# Mutating an antibody Fv against an ArsR family regulator

The target was an ArsR family transcriptional regulator from Pseudomonadota.

Target sequence: MAIPLPAEGQPAVIKTDETFESAAELFRVMSAPMRLKIINCLCDGEKNVSYLLTRVHTTQPNMSQHLNTLYQAGLVAKRREGVQIFYRIADQRIVAICEAVCHDIAAKAAS

Starting Fv, numbered sequentially along each chain: VH: QVQLVQSGAEVKKPGASVKVSCKAFGYTFTDYDMHWVRQAPGQGLEWVGWIIPNNGHTNYAQKFQGRVTMTRDTSISTAYMELSRLRSDDTAVYYCARADNDDFILGIWGQGTMVTVSS VL: DIQMTQSPSSVSASVGDRVTIACRASESIRNYLNWYQQRPGKAPQLLIYAASNLQSGVPSRFSGSGSGTDFTLTINSLQPEDFATYYCQQSYYLPLTFGGGTKLEIK

Backbone model:
């Protein structure tokens, strides 16, 4: 049994390696269940920390640590309004992932 | 007075590296994120990336990933950008710019550092 | 990445004129739009942030408007020091992206 050869046109290794490394870092940052829950809360707009704590069961220090991890990775932005800090998604890839994940979760729950 | 003072102009050959410094005055260096933006002669502005001075975390534009390294020395309130494997199309003025942590607004700019890459 | 398109690429005007510069984003950036002025041989300087807020020290003849995808910078009663290149920049998503610039020249 002969296995067909793969399709022609694979890109140059150096450019491909850097692309896969960037994608792997994105997935590593997103792979924590807590950070996925936070991102899900942000899918439809910015939220402050108080709101996130009502939706994601964790302590304030742990929430702040996860938000900082997302911020440092460039996946969320923050703005200060008085004593409140609001977070929002700042990466277009995350918006696409939110739409896919949120839609899939809702569709499965309805069935 | 709040200001950013950058290192002087550099002339480099293709394949070399350059390290540009940006010293902050008049504010607490670790309170604000530092961005780097470049401008090729006669061209517009291009974002290179940013560093969080407090902990050294960085984000780079995809175009520069693998060639740029941003660091800082908080003891002397100085940010650095190093660009390796230089090409002629890296010839540009490189600016540091302080961002307010609110919405990436670049409010204070250094004077710029001309980097010329030629054989 | 969000593409920022400025128009016109250049404009000639006289002192005292009213000038309007347009900036369009490839998708909605709400009001996360900043304007910069760059005089020849100088670094850019922030003029307007969040679409319409004047940075401290900026003359009131400058104003910004718009939201979503379409934004404008207006300069009322042009002064000699206003002859420069103007850039819009979105700060909604990373990477930060700039418009191509509008060069304002003296007529």
């Amino acid at each position: 049994m002969a296995i067909p050869l793969p399709a022609e046109g694979q890109p140059a290794v150096i450019k491909t390696d850097e692309t896969f490394e960037s994608a792997a870092e994105l997935f590593r940052v997103m792979s924590a269940p807590m950070r996925l829950k936070i991102i899900n809360c942000l899918c439809d707009g910015e939220k402050n920390v108080s709101y996130l704590l009502t939706r994601v069961h964790t302590t304030q220090p742990n929430m702040s640590q996860h938000l900082n991890t997302l911020y440092q990775a460039g996946l969320v932005a923050k703005r200060r309004e008085g004593v409140q800090i609001f977070y929002r998604i700042a990466d277009q890839r995350i918006v696409a992932i939110c739409e896919a994940v949120c839609h899939d979760i809702a569709a499965k729950a309805a069935s | 007075q709040v200001q950013l003072v950058q290192s002087g102009a550099e002339v480099k050959k293709p394949g070399a590296s350059v390290k540009v410094s940006c010293k902050a005055f008049g504010y607490t260096f670790t309170d604000y994120d530092m961005h780097w933006v470049r401008q090729a002669p006669g061209q517009g502005l291009e974002w290179v990336g940013w560093i969080i001075p407090n902990n050294g975390h960085t984000n780079y534009a995809q175009k520069f990933q693998g060639r740029v390294t941003m660091t800082r020395d908080t003891s002397i309130s100085t940010a650095y950008m190093e660009l390796s494997r230089l090409r002629s199309d890296d010839t540009a003025v490189y600016y540091c710019a302080r961002a307010d942590n609110d919405d990436f607004i670049l409010g204070i700019w250094g004077q710029g550092t001309m980097v010329t890459v030629s054989s | 990445d969000i593409q920022m398109t400025q128009s016109p690429s250049s404009v000639s005007a006289s002192v005292g004129d009213r000038v309007t510069i347009a900036c369009r984003a490839s998708e909605s950036i709400r009001n996360y739009l900043n304007w910069y002025q760059q005089r020849p041989g100088k670094a850019p300087q922030l003029l307007i942030y969040a679409a319409s807020n004047l940075q401290s020290g900026v003359p009131s003849r400058f104003s910004g408007s718009g939201s979503g995808t379409d934004f404008t910078l207006t300069i009322n009663s042009l002064q000699p020091e206003d002859f420069a290149t103007y850039y819009c920049q979105q700060s909604y998503y990373l990477p930060l992206t700039f418009g191509g610039g509008t060069k304002l020249e003296i007529k």

All structures and changes in binding reported here were predicted, not measured.

## Light Y93R

Light Y93, in CDR-L3, packed against target A90, D91, Q92 and V95. With Y93R, the direction of predicted binding was sharply downward. No reliable pose emerged. In this sequence context, a flexible, charged side chain may have been a poor substitute for the ring.

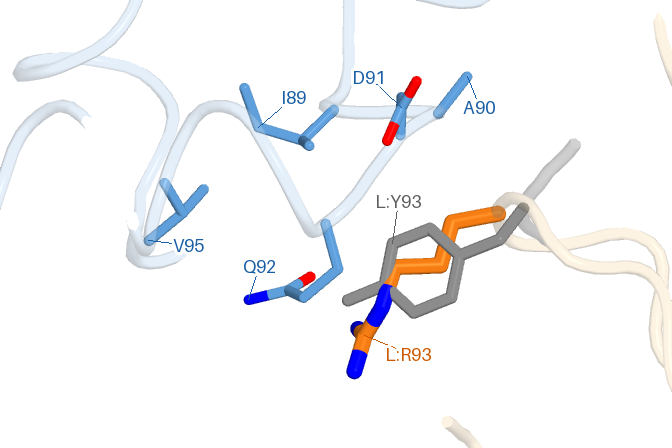
Light Y93R near target A90, D91, Q92 and V95, with the old side chain gray, the new one orange and target residues blue. Only one of the repeated predictions is pictured each time, with dashes for its possible hydrogen bonds; the description keeps to bonds found in a majority of the models.

## Light R30N + Y32F + Y93D

In CDR-L1, light R30 had no steady contact and Y32 lay against target R88, while light Y93 covered the patch around target Q92. The variant was predicted to underperform the baseline by far and could not be placed confidently. No single mutation could be blamed.

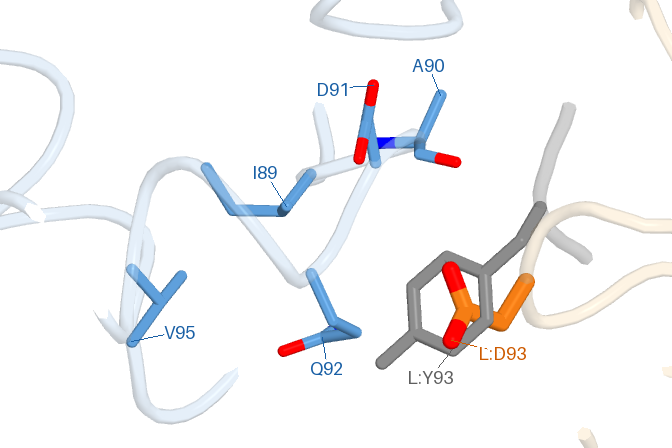
Light Y93D near target A90, D91, Q92 and V95.

## Heavy N55E + heavy D103S + light Y93R

Heavy N55 (CDR-H2) grazed target N68 and Q72, heavy D103 (CDR-H3) formed a salt bridge with target R88, and light Y93 packed around target Q92. When all three were mutated, predicted binding fell steeply. The pose was uncertain, and losing either the charge pair or the ring could have contributed.

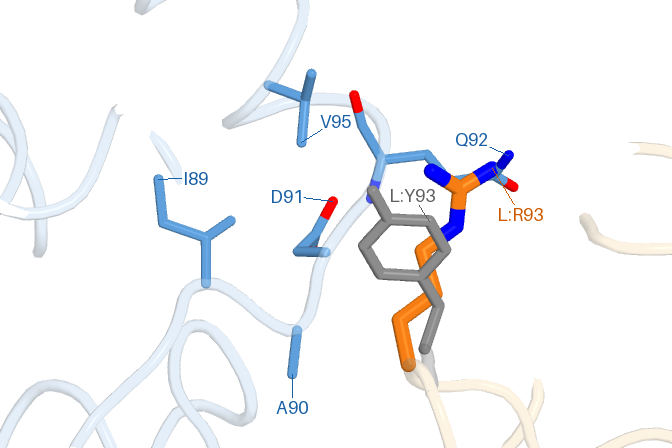
Light Y93R overlaid on the baseline pose, near target A90, D91 and Q92.

## Heavy H57N

Heavy H57, in CDR-H2, rested against Q72 in a target helix. H57N sent predicted binding steeply downward, leaving no dependable pose. Asparagine can still form hydrogen bonds, so the ring's reach and flat packing surface probably mattered.

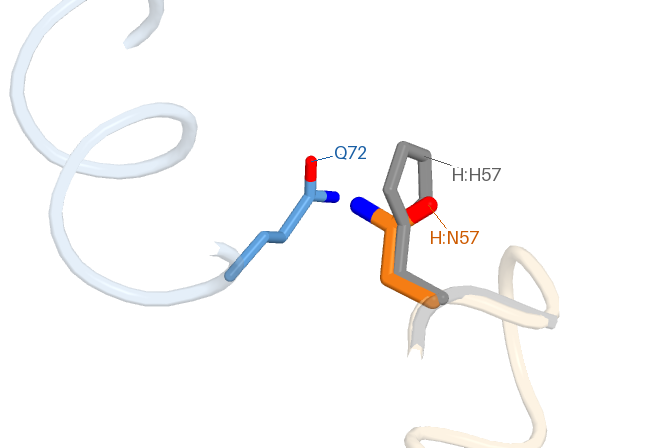
Heavy H57N overlaid on the baseline pose, beside target Q72.

## Heavy I105A + light Y32F + light Y93E

Heavy I105 (CDR-H3) had no stable contact, whereas light Y32 met target R88 and light Y93 met the patch including target D91. This variant fell far short of the baseline in the predictions, with its placement unresolved. Glutamate near target D91 may have been unfavorable, but its effect was not isolated.

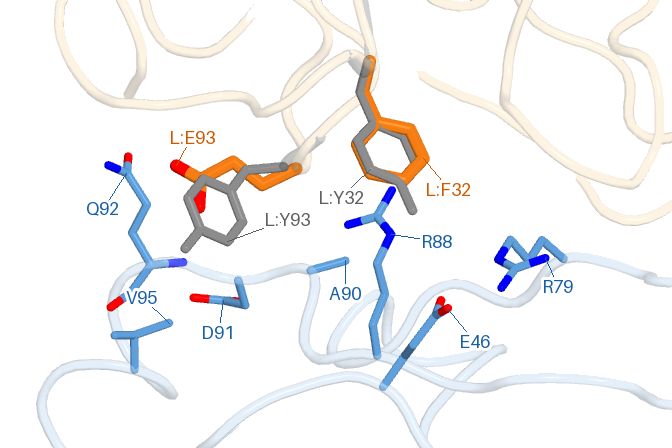
Light Y93E + Y32F overlaid on the baseline pose, near target R88, A90, D91 and Q92.

## Light Y32F

Light Y32 packed against R88 on a target strand. When Y32F alone removed its hydroxyl, predicted binding went up, and the variant became the baseline.

The ring still lay against target R88. Elsewhere, heavy D103 gained a salt bridge with target K78, and light L94 gained packing with target A90. Heavy W50 lost its packing with target Y71, light E27 its hydrogen bond to target Q92, and light Y93 its contact with target D91. The benefit may therefore have come from the interface resettling. The earlier losses involving Y32F probably reflected its companion mutations.

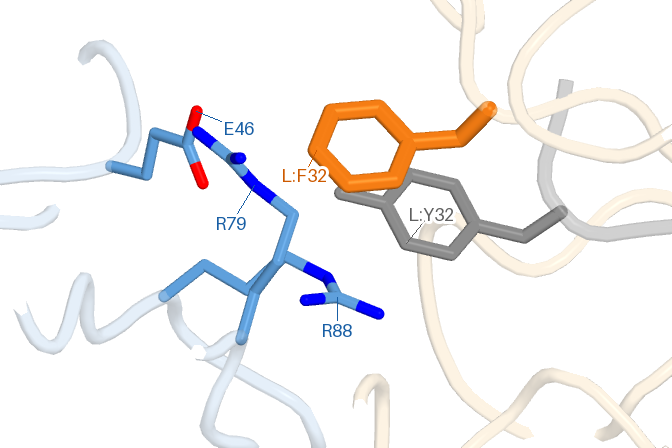
Light Y32F near target E46, R79 and R88.

## Light Y93R on the light F32 background

In the new baseline, light Y93 packed against target A90 and Q92. The predicted effect of Y93R on binding was again strongly downward, with no credible pose. Light F32 alone apparently did not offset the loss of this ring.

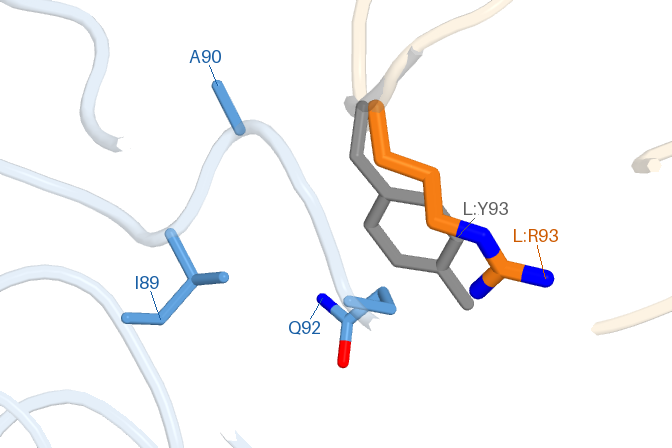
Light Y93R overlaid on the baseline pose, near target I89, A90 and Q92.

## Heavy D100L

Heavy D100, in CDR-H3, only brushed target R80. The D100L variant was predicted to perform like the baseline and was not kept. Leucine made no steady contact. Light Y93 gained packing with target I89, while light Y92 lost its backbone hydrogen bond to target R88. The aspartate's charge seemed to contribute little.

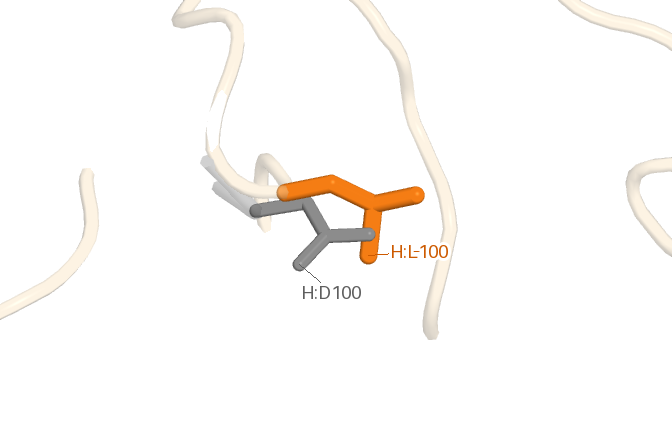
Heavy D100L, with no target residue close enough to be drawn.

## Light Y93E

Light Y93 lay against target A90 and Q92. When it became glutamate, modelled binding dropped sharply. The new side chain only skimmed those residues, light Y92 lost its backbone hydrogen bond to target R88, and light L94 lost its packing with target A90. Exchanging a broad ring for an acid likely loosened the neighboring stretch of CDR-L3.

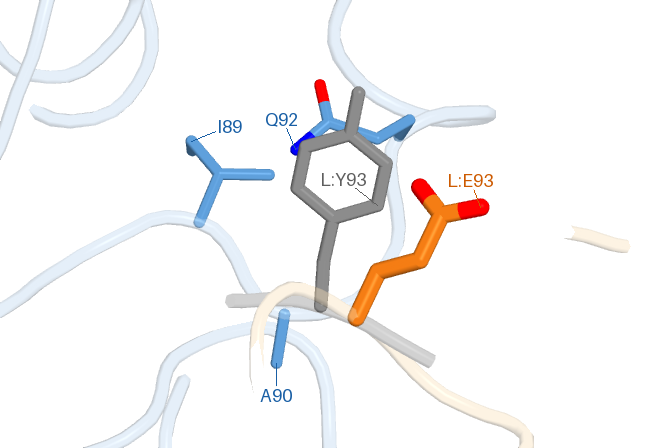
Light Y93E near target I89, A90 and Q92.

## Heavy Y32F + heavy F104E + light L94W

Heavy Y32 (CDR-H1) grazed target R80, and heavy F104 (CDR-H3) covered target A77 and A90. Light L94 (CDR-L3) held target A90 through packing and a backbone hydrogen bond. Together, the mutations moved predicted binding far downward, and no pose was trustworthy. A charge against the alanines or crowding by tryptophan could have been responsible.

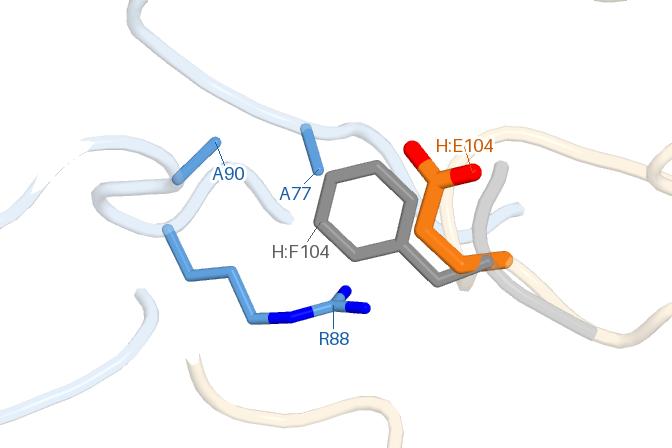
Heavy F104E overlaid on the baseline pose, near target A77, R88 and A90.

## Heavy D33E + N55D + H57L

Heavy D33 (CDR-H1), N55 and H57 hydrogen-bonded to target Y71, Q72 and the A73 backbone, respectively, and all packed against that helix. The variant greatly underperformed the baseline in predicted binding and had no reliable placement. Altering length, charge and hydrogen-bond donors together plausibly disrupted this polar network.

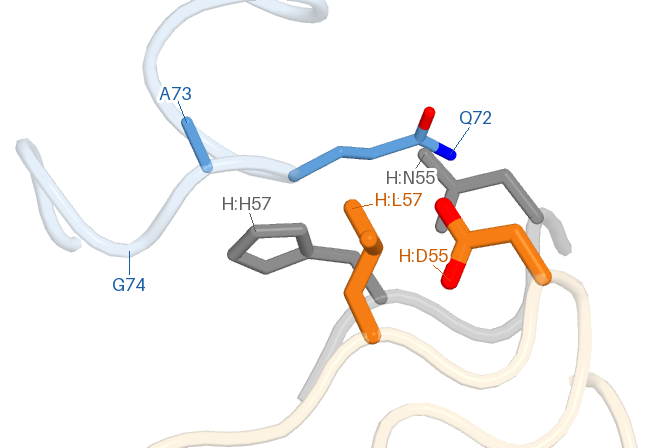
Heavy H57L + N55D near target Q72, A73 and G74.

## Heavy D103K + light F32G + light L94Q

Heavy D103 held target K78 through a salt bridge and hydrogen bonds, while light F32 and L94 packed against target R88 and A90, respectively. With all three replaced, computed binding went far down. The pose was unresolved, but repulsion between lysines and lost nonpolar packing were both possible causes.

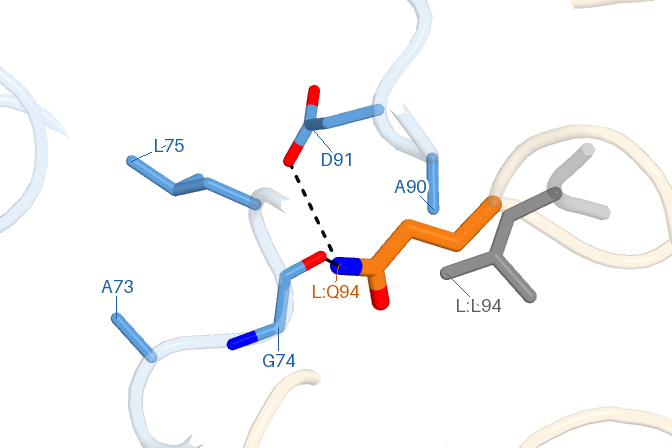
Light L94Q near target G74, L75 and A90.

## Heavy D103Y

Heavy D103 packed against target A77 and K78, engaging both the charge and the backbone of the latter. For D103Y, predicted binding pointed steeply downward, and no convincing pose was found. The site likely favored a compact acid, since tyrosine is bulkier and cannot form the salt bridge.

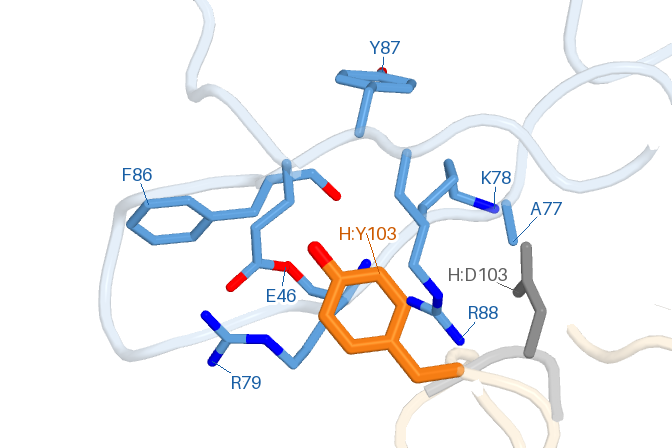
Heavy D103Y overlaid on the baseline pose, near target A77, K78, R79 and R88.

## Light Y92T

Light Y92, in CDR-L3, hydrogen-bonded to target R88 through its backbone. The Y92T variant was predicted to underperform the baseline. Threonine made only glancing contact with target R88, I89 and A90. Light D1, I2 and E27 gained contacts with target Q92, but heavy D103 lost its salt bridge to target K78, and heavy W50 and light L94 lost packing. The tyrosine may have helped position the loop in a way that a short, branched side chain could not.

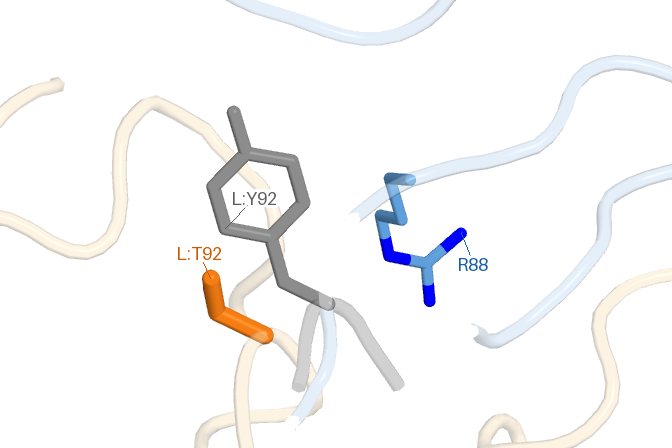
Light Y92T beside target R88.

## Heavy N101Y + heavy D103W + light R30Y

In CDR-H3, heavy N101 and D103 paired with the backbone of target R80 and K78, respectively, while light R30 brushed target G45 and E46. When all three became aromatic, predicted binding fell heavily. No firm pose emerged, perhaps because large rings obstructed the close approach to the target strand.

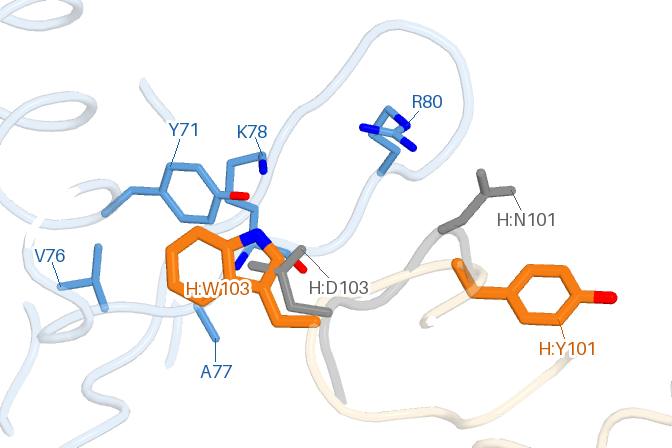
Heavy D103W + N101Y overlaid on the baseline pose, near target A77, K78 and R80.

## Heavy Y32W + heavy D100L + light Y93R

Heavy Y32 and D100 both grazed target R80, and light Y93 packed against target A90 and Q92. For this combination, the direction of predicted binding was upward, and it became the baseline.

Heavy W32 still only brushed target R80, heavy L100 had no steady contact, and light R93 packed against target Q92. These contacts did not explain the gain. Alone, light Y93R had been strongly unfavorable and heavy D100L neutral, while heavy Y32W was never tested separately. The effects apparently depended on one another.

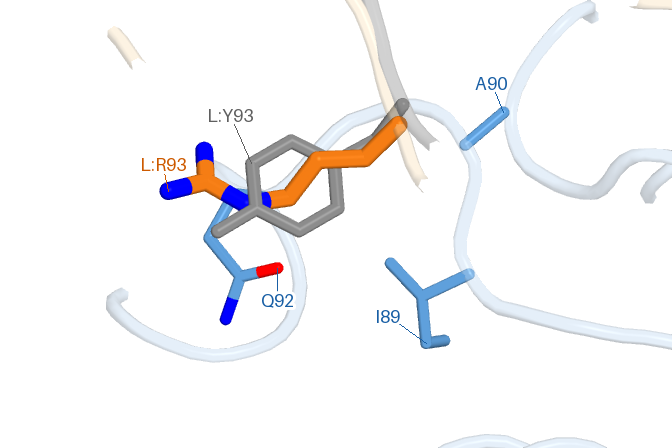
Light Y93R near target I89, A90 and Q92.

## Heavy W32D + D103Q + F104M

Heavy W32 skimmed target R80, heavy D103 bridged to target K78, and heavy F104 covered target A77 and A90. The variant trailed the baseline by a wide predicted margin and lacked a dependable pose. Loss of the acid at heavy 103 was a plausible cause, although two rings were removed with it.

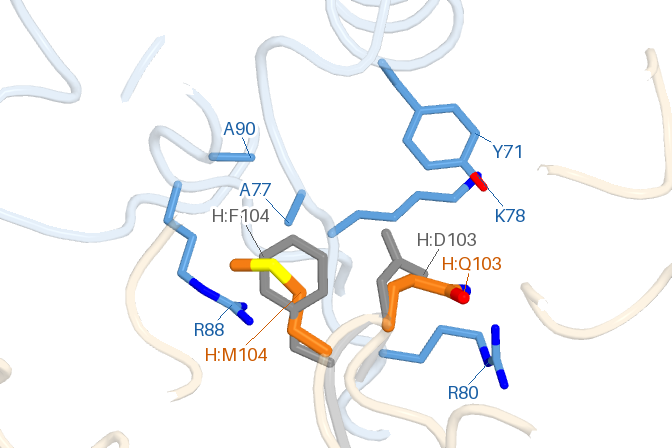
Heavy D103Q + F104M overlaid on the baseline pose, near target A77, K78 and A90.

## Final design and predicted preferences

The best design carried heavy Y32W + heavy D100L + light Y32F + light Y93R. Its predicted binding was far better than that of the starting Fv, and its interface was modelled with moderate confidence.

Final sequence: VH: QVQLVQSGAEVKKPGASVKVSCKAFGYTFTDWDMHWVRQAPGQGLEWVGWIIPNNGHTNYAQKFQGRVTMTRDTSISTAYMELSRLRSDDTAVYYCARALNDDFILGIWGQGTMVTVSS VL: DIQMTQSPSSVSASVGDRVTIACRASESIRNFLNWYQQRPGKAPQLLIYAASNLQSGVPSRFSGSGSGTDFTLTINSLQPEDFATYYCQQSYRLPLTFGGGTKLEIK

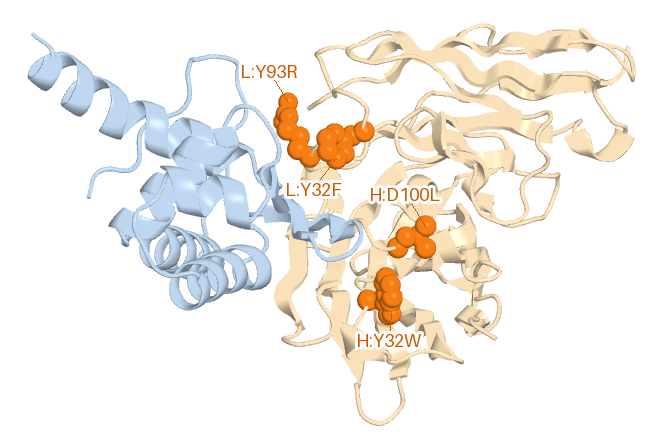
The final complex, with the target pale blue, the binder pale orange and side chains that differ from the start as orange spheres.

Along the target's A77–R80 strand, the predictions favored aspartate at heavy 103, paired with target K78. Beside it, heavy N101 bonded to the target R80 backbone and nonpolar heavy F104 covered target A77 and A90, though neither was mutated alone. At the target's Y71–A73 helix, they favored histidine at heavy 57, accompanied by hydrogen bonds from heavy D33 and N55.

Around target R88 and A90, the predictions preferred phenylalanine to tyrosine at light 32 and tyrosine to threonine at light 92, with light L94 supplying packing and a backbone hydrogen bond. Light 93, facing target Q92, suited tyrosine, and accepted arginine only alongside heavy Y32W + D100L. The predictions argued against an acid at light 93, removal of the ring at heavy 57, and bulky, neutral or positive replacements for heavy D103.